# Reading an antibody interface, mutation by mutation

The target is a cobalamin adenosyltransferase-like domain-containing protein from Clostridium: MKKNIDLISYPFLNEDFGPVDHEVLTDYLSSILGRIYSLNTPLKEETFWLMDKVLHLNGSIRGKLAIFDSDIKYGLNLISKLKSYNKDRISGFVYPIGHPIACEYHVARGIAKRVCRNLYLLKKSGTKVPEILLDFSNLITNLLFLFSLEVNRLNNIQEKIFISKSY

The starting binder is an antibody Fv: VH: QVQLVQSGAEVKKPGASVKVSCKASGYTFTNRYMNWVRQAPRQGLEWMGMIHHNSGFTRYAQKFKDRVTMTRDTSTSTVYMELSSLRSEDTAVYYCARSLGQGILYGGLGYWGQGTLVTVSS VL: DIVMTQTPLSLSVTPGQPASISCRSSESLLLEDGTSLLYWYLHKPGQPPQLLIYLASNRASGVPDRFSGSGSGTDFTLKISRVEAEDVGVYYCMQDKGPPFTFGGGTKVEIK

A model of the two together, with the target as the first chain:
């Protein structure tokens, strides 16, 4: 008797540590960004662009490289403008609180850090990881932080500074 | 073609409020910002604030933050600017102006309404 | 707030002659790719402001090629190669690098 097709996992999910771990994390990140987009964020165009690029990042390890210098340039331009908007808010470590949409960007940033870390682990394990993918993954983490600041700024919500007792 | 049609001229007394409308057509009322800019007699252009079409998020210039309220009605593709506690120096032509592109990188004020004269006199 | 300073305050120009208007910002308007977030508008009597130049140097749709913008960072120039009667009005620069968006004080252009 054949097993029900809905009980059969996609074949790549059985693989040892490798490209599949990147693909699962980037798929998760794209889903969080999709939720933020659907919550009608004031950064809807920027969030869609990022979600699209995360889906291209997803395929860029196992498949053809699909993150280009123009994507890096566009992301850096967003960072530059958002830094200008939020220059009085960029000061040290903050509590990840505020407007609910800003909190969603903080959650997305947490997943983006895992994506970045996993790419470095893949590289150490011998998987080919083009430098542009490492650069782009770092850009994503910085951009999502600025998105959270921008949403709070637009809602007149001031960040609260976190001062670590460990350092 | 993009059109921004504003409500008609108003005469108000000091201390009153005014609510100016701006009806948008010729584009999808979505991921863009509507701005309000005024010009008092013999003065330059002055940015008052902006509202995001979809989310309704607003940012006001500090000078107006305690007296201005911007809202939108997505079902009618209309934005509103309400200015309270009017003074004689609030006599001006008030313009709505839409961002040139979508998102934050391609802002600028590409399309303008015809203007609404608000006169504040005792 | 980013302060935008225009000079001169007014120009009186013989038809067919060039005109030049300067705009200076108190902060750099540059993005990482070298684009400057600077815009030029013409405000004619009885009409709403009209966008002439976006991103410092790009002409808006329908704007004659006698208008050109140049400059980067903090210093910008609008040039009219041959002033015509229809060019009369007040010219404004504007920045949108960060709210509040701010305009220059304006330059009135008249025909002699």
């Amino acid at each position: 008797m054949k097993k029900n097709i809905d009980l059969i996992s996609y074949p790549f999910l059985n693989e040892d540590f490798g490209p599949v771990d990147h693909e699962v994390l980037t798929d998760y990140l794209s889903s969080i960004l999709g939720r933020i987009y659907s919550l009608n964020t004031p950064l809807k165009e920027e969030t869609f662009w990022l979600m699209d690029k995360v889906l291209h990042l997803n395929g860029s390890i196992r498949g053809k490289l699909a993150i280009f210098d123009s994507d890096i340039k566009y992301g850096l331009n967003l960072i530059s403008k958002l830094k200008s908007y939020n220059k009085d808010r960029i000061s040290g470590f903050v509590y990840p609180i505020g407007h609910p949409i800003a909190c969603e960007y903080h959650v997305a940033r947490g997943i983006a850090k895992r994506v970045c870390r996993n790419l470095y682990l893949l590289k150490k394990s011998g998987t080919k990881v083009p430098e542009i993918l490492l650069d782009f993954s770092n850009l994503i983490t910085n951009l999502l932080f600025l998105f959270s600041l921008e949403v709070n700024r637009l809602n007149n919500i001031q960040e609260k500074i976190f001062i670590s007792k460990s350092y | 073609q993009v059109q921004l049609v504003q409500s008609g001229a108003e005469v108000k007394k000091p201390g009153a409020s005014v609510k100016v409308s701006c009806k948008a057509s010729g584009y999808t009322f979505t991921n863009r910002y509507m701005n309000w800019v005024r010009q008092a007699p013999r003065q330059g252009l002055e940015w008052m604030g902006m509202i995001h079409h979809n989310s309704g998020f607003t940012r006001y210039a500090q000078k107006f933050k305690d007296r201005v309220t911007m809202t939108r009605d997505t079902s009618t593709s209309t934005v509103y600017m309400e200015l309270s506690s009017l003074r004689s120096e609030d006599t001006a032509v008030y313009y709505c102006a839409r961002s040139l592109g979508q998102g934050i990188l391609y802002g600028g004020l590409g399309y303008w309404g015809q203007g609404t004269l608000v006169t504040v006199s005792s | 707030d980013i302060v935008m300073t225009q000079t001169p305050l007014s120009l009186s120009v013989t038809p067919g002659q060039p005109a030049s208007i300067s705009c200076r910002s108190s902060e750099s308007l540059l993005l990482e790719d070298g684009t400057s977030l600077l815009y030029w508008y013409l405000h004619k009597p009885g009409q709403p402001p009209q966008l002439l130049i976006y991103l410092a140097s790009n002409r808006a749709s329908g704007v004659p090629d006698r208008f050109s913008g140049s400059g980067s960072g903090t210093d910008f120039t609008l040039k009219i190669s041959r002033v015509e009667a229809e060019d009369v009005g007040v010219y404004y620069c504007m920045q949108d690098k960060g709210p509040p968006f701010t305009f220059g004080g304006g330059t009135k252009v008249e025909i002699k």

The site is mostly helical. One stretch of the target, from Tyr74 to Lys87, presents Asn77, Lys81, Ser84 and Tyr85. Nearby lie a segment from Asn40 to Glu46 and a patch formed by His99, Arg153, Leu154 and Asn155.

Numbering is sequential along each chain. Antibody residues carry a VH or VL label, and unlabelled residues belong to the target. Each candidate is compared with its parent, the best design so far. All structures and binding outcomes here are computed, with no experimental measurements behind them.

## 1. What does VL L31V do in CDR-L1?

Result: The candidate is predicted to bind more weakly, and the starting design remains the parent.

VL Leu31 rests against the target's Asn77 and Lys81. Valine is a carbon shorter and may fill that space less well, though the candidate has no reliable pose to confirm this.

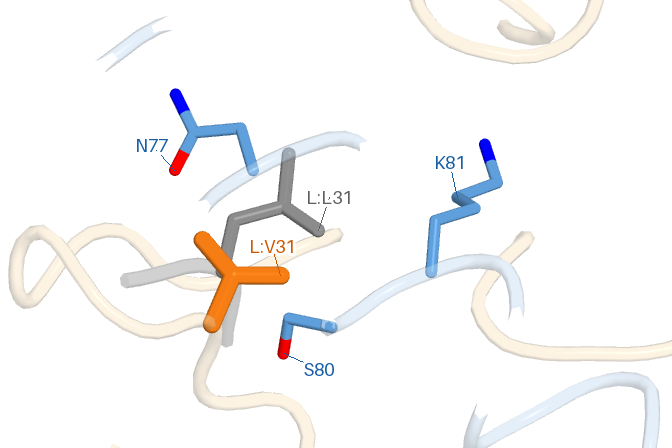
VL L31V beside Asn77, Ser80 and Lys81, with the old side chain in gray, the new one in orange and target residues in blue. These views use one predicted model apiece and draw its polar contacts as dashes; the text counts only contacts that most of the models share.

## 2. How does VH F57K fare in CDR-H2?

Result: Binding is predicted to be weaker, so phenylalanine stays.

The ring of VH Phe57 lies against Pro42, His99, Leu154 and Asn155. Lysine replaces that broad, flat surface with a flexible chain ending in a charge. Its placement is uncertain, but it is probably a poorer partner for the nonpolar proline and leucine.

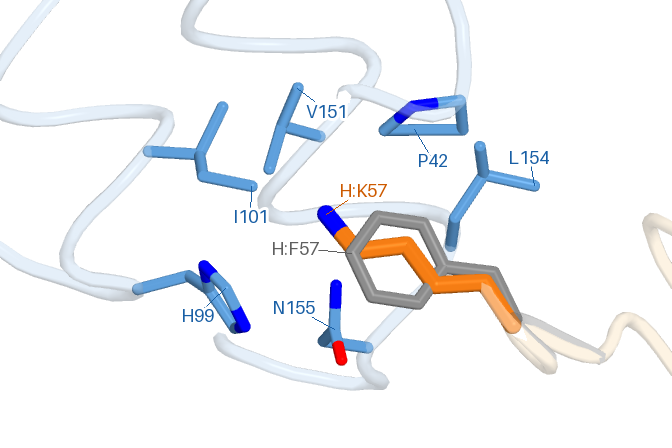
VH F57K laid onto the parent's pose, near target Pro42, His99, Leu154 and Asn155.

## 3. How does VH F57Y fare at the same position?

Result: This candidate is predicted to bind more tightly and becomes the parent.

VH Tyr57 preserves the packing against Pro42, Leu154 and Asn155 and forms a hydrogen bond to His99. The likely advantage is that tyrosine keeps the ring while offering a hydroxyl to the patch's polar residues.

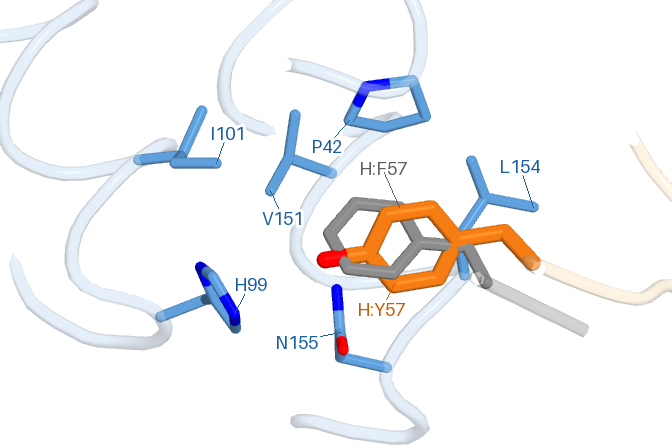
VH F57Y among target Pro42, His99, Leu154 and Asn155.

## 4. What follows from VL L37A in CDR-L1?

Result: Predicted binding is much weaker, and the mutation is dropped.

VL Leu37 leans on Lys81, a reminder that lysine has a long hydrocarbon stem as well as a charge. Alanine's methyl group is probably too short to provide the same support. The candidate cannot be positioned with confidence.

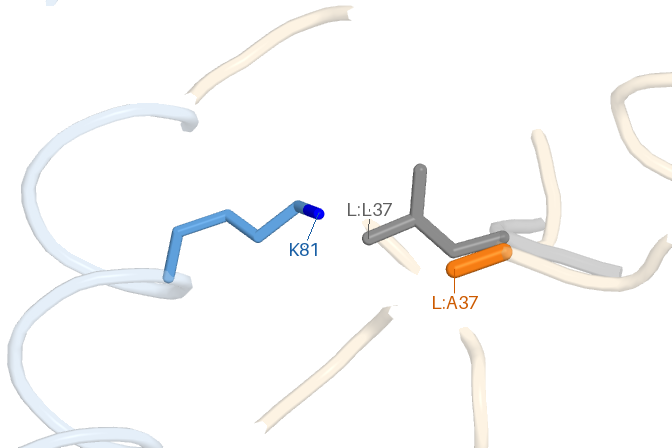
VL L37A next to target Lys81.

## 5. What does VH G103D do in CDR-H3?

Result: The candidate is predicted to bind far more weakly, so glycine is retained.

VH Gly103 only grazes Glu45 and Glu46. Aspartate would bring a negative charge toward those acidic residues and also restrict the loop's backbone. Either could be costly, and without a dependable structure both remain inferences.

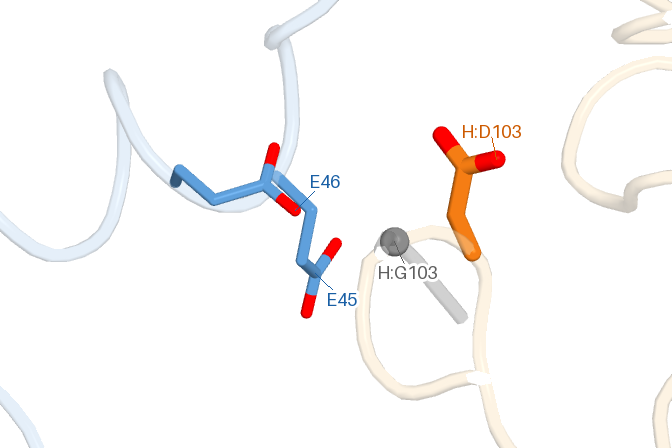
VH G103D laid onto the parent's pose, beside target Glu45 and Glu46.

## 6. What happens when VH Y57Q accompanies VL D96Y?

Result: The double mutant is predicted to bind much more weakly, and neither change is kept.

Glutamine removes the VH Tyr57 ring from Pro42, Leu154 and Asn155, along with the hydroxyl near His99. In CDR-L3, VL Asp96 holds Lys81 through a salt bridge and a backbone hydrogen bond, and an uncharged tyrosine cannot replace the bridge. No trustworthy pose emerges, and the loss cannot be assigned to either mutation alone.

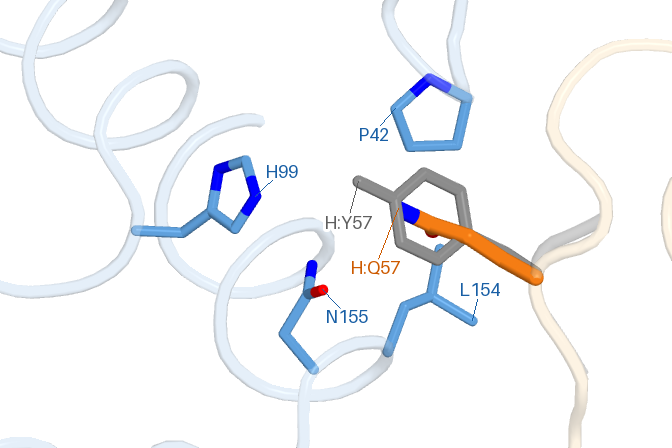
VH Y57Q laid onto the parent's pose, near target Pro42, His99, Leu154 and Asn155.

## 7. What does VH G107T do in CDR-H3?

Result: Tighter binding is predicted, making this the new parent.

VH Gly107 has only glancing contact with Lys81, whereas threonine hydrogen-bonds to it. Elsewhere, VH Gln102 stops packing against Glu45. The extra polar partner for the lysine appears to outweigh that loss.

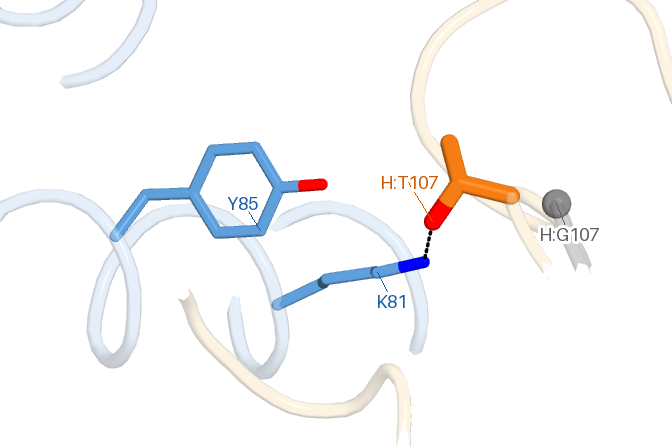
VH G107T with target Lys81 and Tyr85.

## 8. How do VH M50F and VH T107D fare together?

Result: This candidate is predicted to bind far more weakly, and the parent stands.

The local contacts do not explain it. VH Asp107 replaces threonine's hydrogen bond to Lys81 with a salt bridge and adds a hydrogen bond to Tyr85. In CDR-H2, VH Phe50 merely brushes Tyr85, as methionine does.

Farther away, VH Asn31 gains a hydrogen bond to the Pro42 backbone, and VH Tyr33 engages Tyr85 and Arg153. However, VH Tyr57 loses its packing with Pro42 and Asn155, as does VH Arg59 with Arg153. This rearrangement may be the cost, and either mutation could cause it.

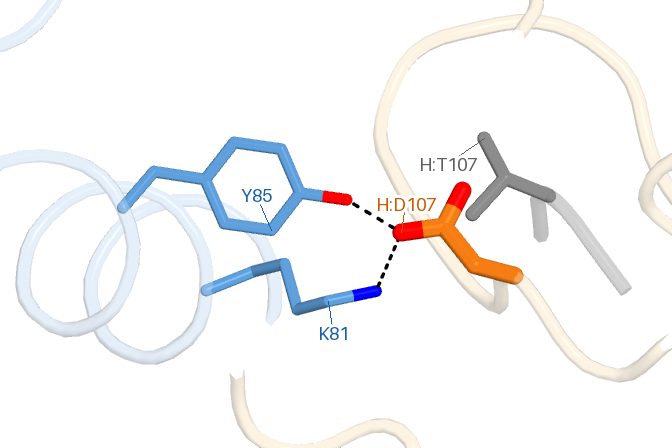
VH T107D with target Lys81 and Tyr85.

## 9. What follows from VL E32F in CDR-L1?

Result: Much weaker binding is predicted, so glutamate stays.

Like glutamate, VL Phe32 touches Leu76 and hydrogen-bonds through its backbone to Asn77, and it also reaches Lys73. But the antibody shifts on the target: VH Tyr57 no longer packs with Pro42 and Asn155, nor VH Arg59 with Arg153. Accommodating the ring seems to disturb the heavy chain's fit.

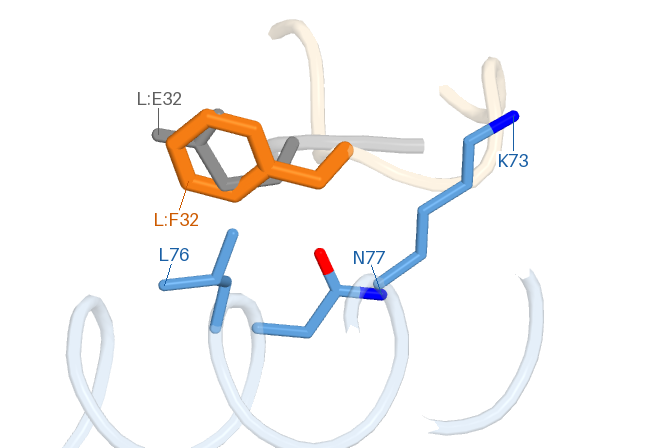
VL E32F beside target Lys73, Leu76 and Asn77.

## 10. What happens when VH N54D accompanies VL G98S?

Result: The double mutant is predicted to bind more tightly, and both changes carry forward.

In CDR-L3, VL Gly98 scarcely meets Ser84 and Tyr85, while serine settles against Ser84 and hydrogen-bonds to its backbone. In CDR-H2, VH Asp54 gives up asparagine's hydrogen bond to Asn40 and only skims Asn40 and Lys44. VH Asn31 also gains a hydrogen bond to Glu45, and VH Leu105 now lies against Lys81.

The serine offers a plausible explanation, but the two mutations' contributions are not separated.

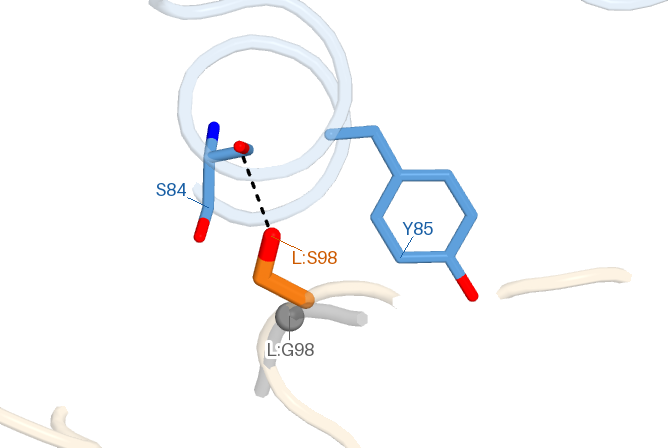
VL G98S beside target Ser84 and Tyr85.

## 11. What does VH I104W do in CDR-H3?

Result: Predicted binding weakens sharply, and isoleucine is retained.

VH Ile104 nestles among Leu43, Glu46 and Leu82, with its backbone hydrogen-bonded to Glu46 and Lys81. Tryptophan is probably too large for this space and could displace those backbone bonds too. How the candidate would sit is unresolved.

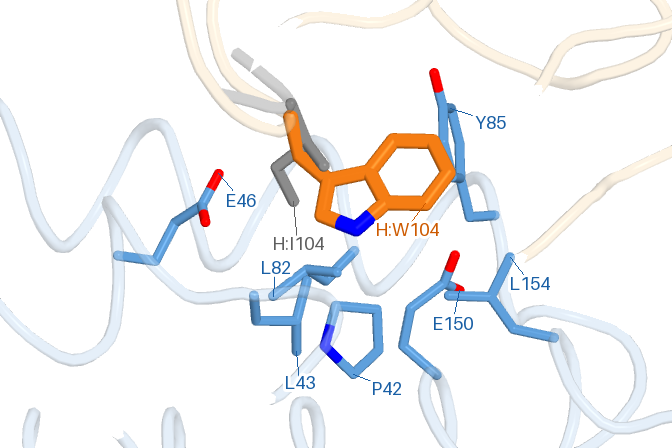
VH I104W among target residues including Leu43, Glu46, Leu82 and Tyr85.

## 12. How does VL S98E fare in CDR-L3?

Result: The candidate is predicted to bind about as tightly as the parent, which keeps its serine.

VL Glu98 trades the bond to the Ser84 backbone for another hydrogen bond to that residue, packs against Ser84 and Tyr85, and forms a salt bridge with Lys87. Meanwhile, VL Lys97 loses its backbone bond to Ser84. At Glu45, VH His52 gains a hydrogen bond, VH Asn31 exchanges one for packing, and VH Asp54 brings a like charge close. The gains and losses apparently cancel.

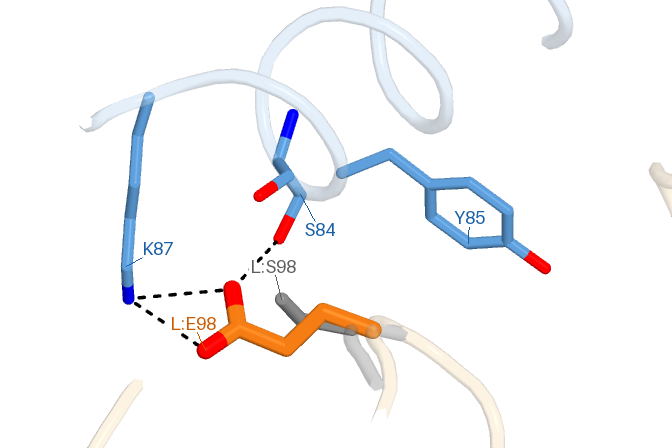
VL S98E with target Ser84, Tyr85 and Lys87.

## 13. What does VL L31V do in the current parent?

Result: As before, it is predicted to bind more weakly, and leucine stays.

This time the contacts can be read. VL Leu31 touches Asn77, while valine touches both Asn77 and Ser80. The added neighbor does not explain a loss, but the smaller side chain may pack less snugly.

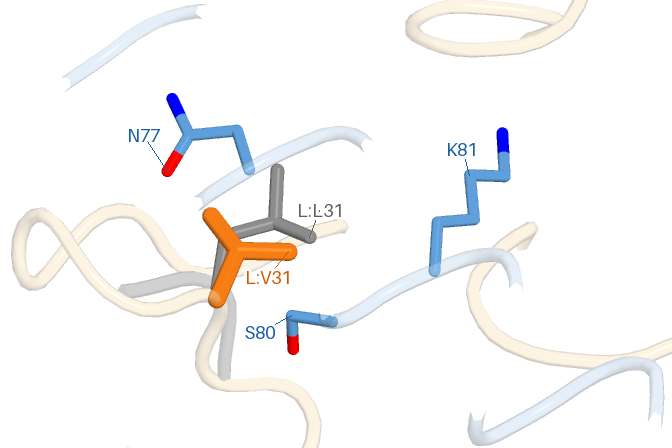
VL L31V beside target Asn77, Ser80 and Lys81.

## 14. What follows from VH D54G in CDR-H2?

Result: The prediction is for weaker binding, so aspartate remains.

VH Asp54 makes only light contact with Asn40 and Lys44, and glycine has no lasting contact at all. VH Leu105 also loses its packing against Lys81. With so little direct contact at stake, the cause may be added flexibility in the loop.

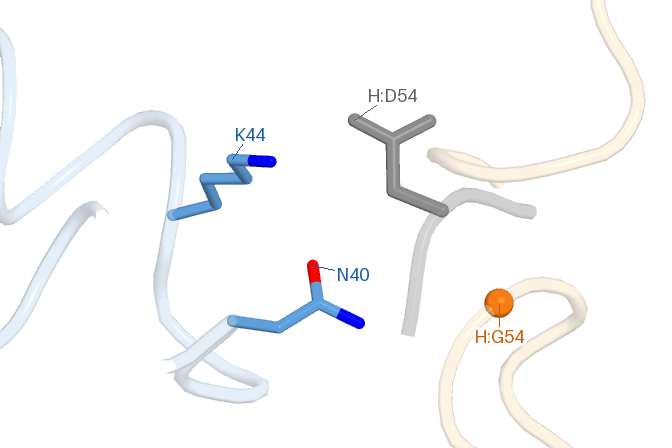
VH D54G near target Asn40 and Lys44.

## 15. What does VH R59E do in CDR-H2?

Result: This candidate is predicted to bind more tightly and takes over as parent.

VH Arg59 sits against Arg153, placing positive charges side by side. Glutamate turns that pairing into a salt bridge, the most likely source of the gain. VH Asn31 also picks up packing against Glu45. VH Tyr57 loses its hydrogen bond to His99, suggesting that this particular bond is dispensable.

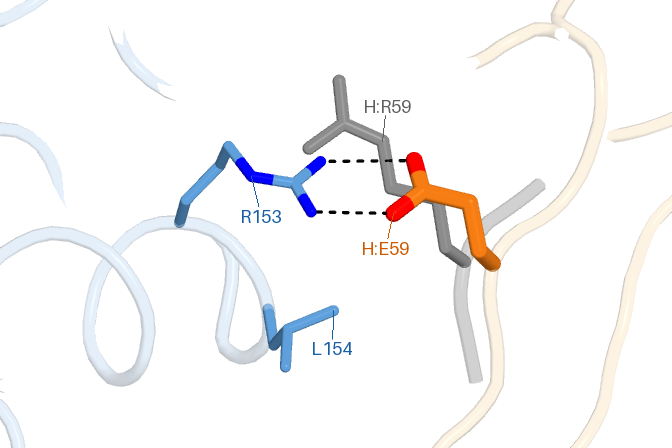
VH R59E beside target Arg153 and Leu154.

## 16. How does VL L31I fare in CDR-L1?

Result: Predicted binding is essentially unchanged, and the parent keeps leucine.

VL Ile31 retains the Asn77 contact and adds Ser80. Elsewhere, VH Ile104 gains packing with Glu150, and VL Asp33 with Lys73. Isoleucine branches like valine and touches the same residues, yet matches leucine in size and outcome. Side-chain volume therefore seems to matter more here than branching.

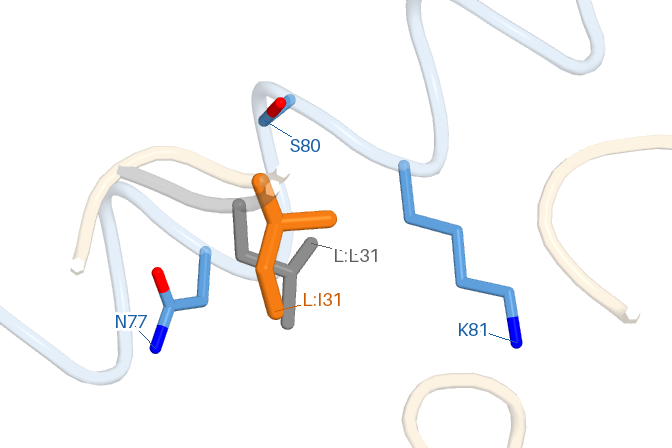
VL L31I beside target Asn77, Ser80 and Lys81.

## What this target wants from a binder

The best design is candidate 15, which is predicted to bind far more tightly than the start and has a confidently modelled interface. It carries VH N54D, VH F57Y, VH R59E, VH G107T and VL G98S.

Its sequence is: VH: QVQLVQSGAEVKKPGASVKVSCKASGYTFTNRYMNWVRQAPRQGLEWMGMIHHDSGYTEYAQKFKDRVTMTRDTSTSTVYMELSSLRSEDTAVYYCARSLGQGILYTGLGYWGQGTLVTVSS VL: DIVMTQTPLSLSVTPGQPASISCRSSESLLLEDGTSLLYWYLHKPGQPPQLLIYLASNRASGVPDRFSGSGSGTDFTLKISRVEAEDVGVYYCMQDKSPPFTFGGGTKVEIK

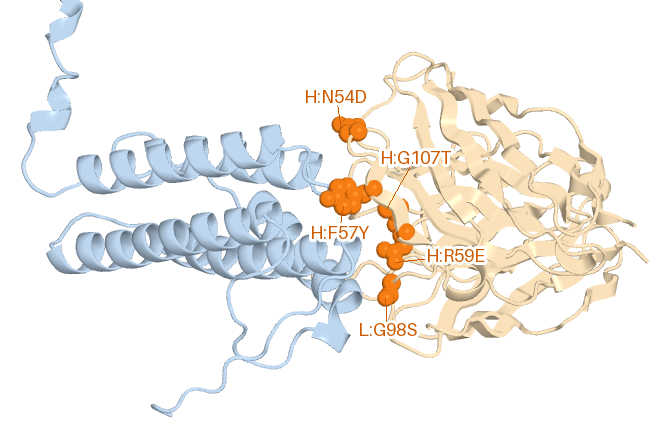
The whole final complex, with the target in pale blue, the binder in pale orange and side chains that differ from the start as orange spheres.

The predictions favor a binder that surrounds the target's Lys81. VL Asp96 supplies the opposite charge, VH Thr107 and the backbones of VH Ile104 and VH Leu105 supply hydrogen bonds, and VL Leu37 and VH Leu105 provide nonpolar packing. Along the same helix, they favor a leucine-sized side chain at VL 31, against Asn77, and accept either serine or glutamate at VL 98, bonded to Ser84.

In CDR-H2, the preference is for an aromatic ring at VH 57 against Pro42 and Leu154, with tyrosine the best of those tried. In the final design it also hydrogen-bonds to Asn155. An acidic residue suits VH 59, opposite Arg153, and aspartate fares better than glycine at VH 54.

The predictions argue against shrinking VL Leu31 or VL Leu37, putting bulky rings at VH 104 or VL 32, and placing an acid at VH 103 beside Glu45 and Glu46. They also favor judging the interface as a whole, since a candidate can gain a salt bridge or a packing contact while losing its fit elsewhere.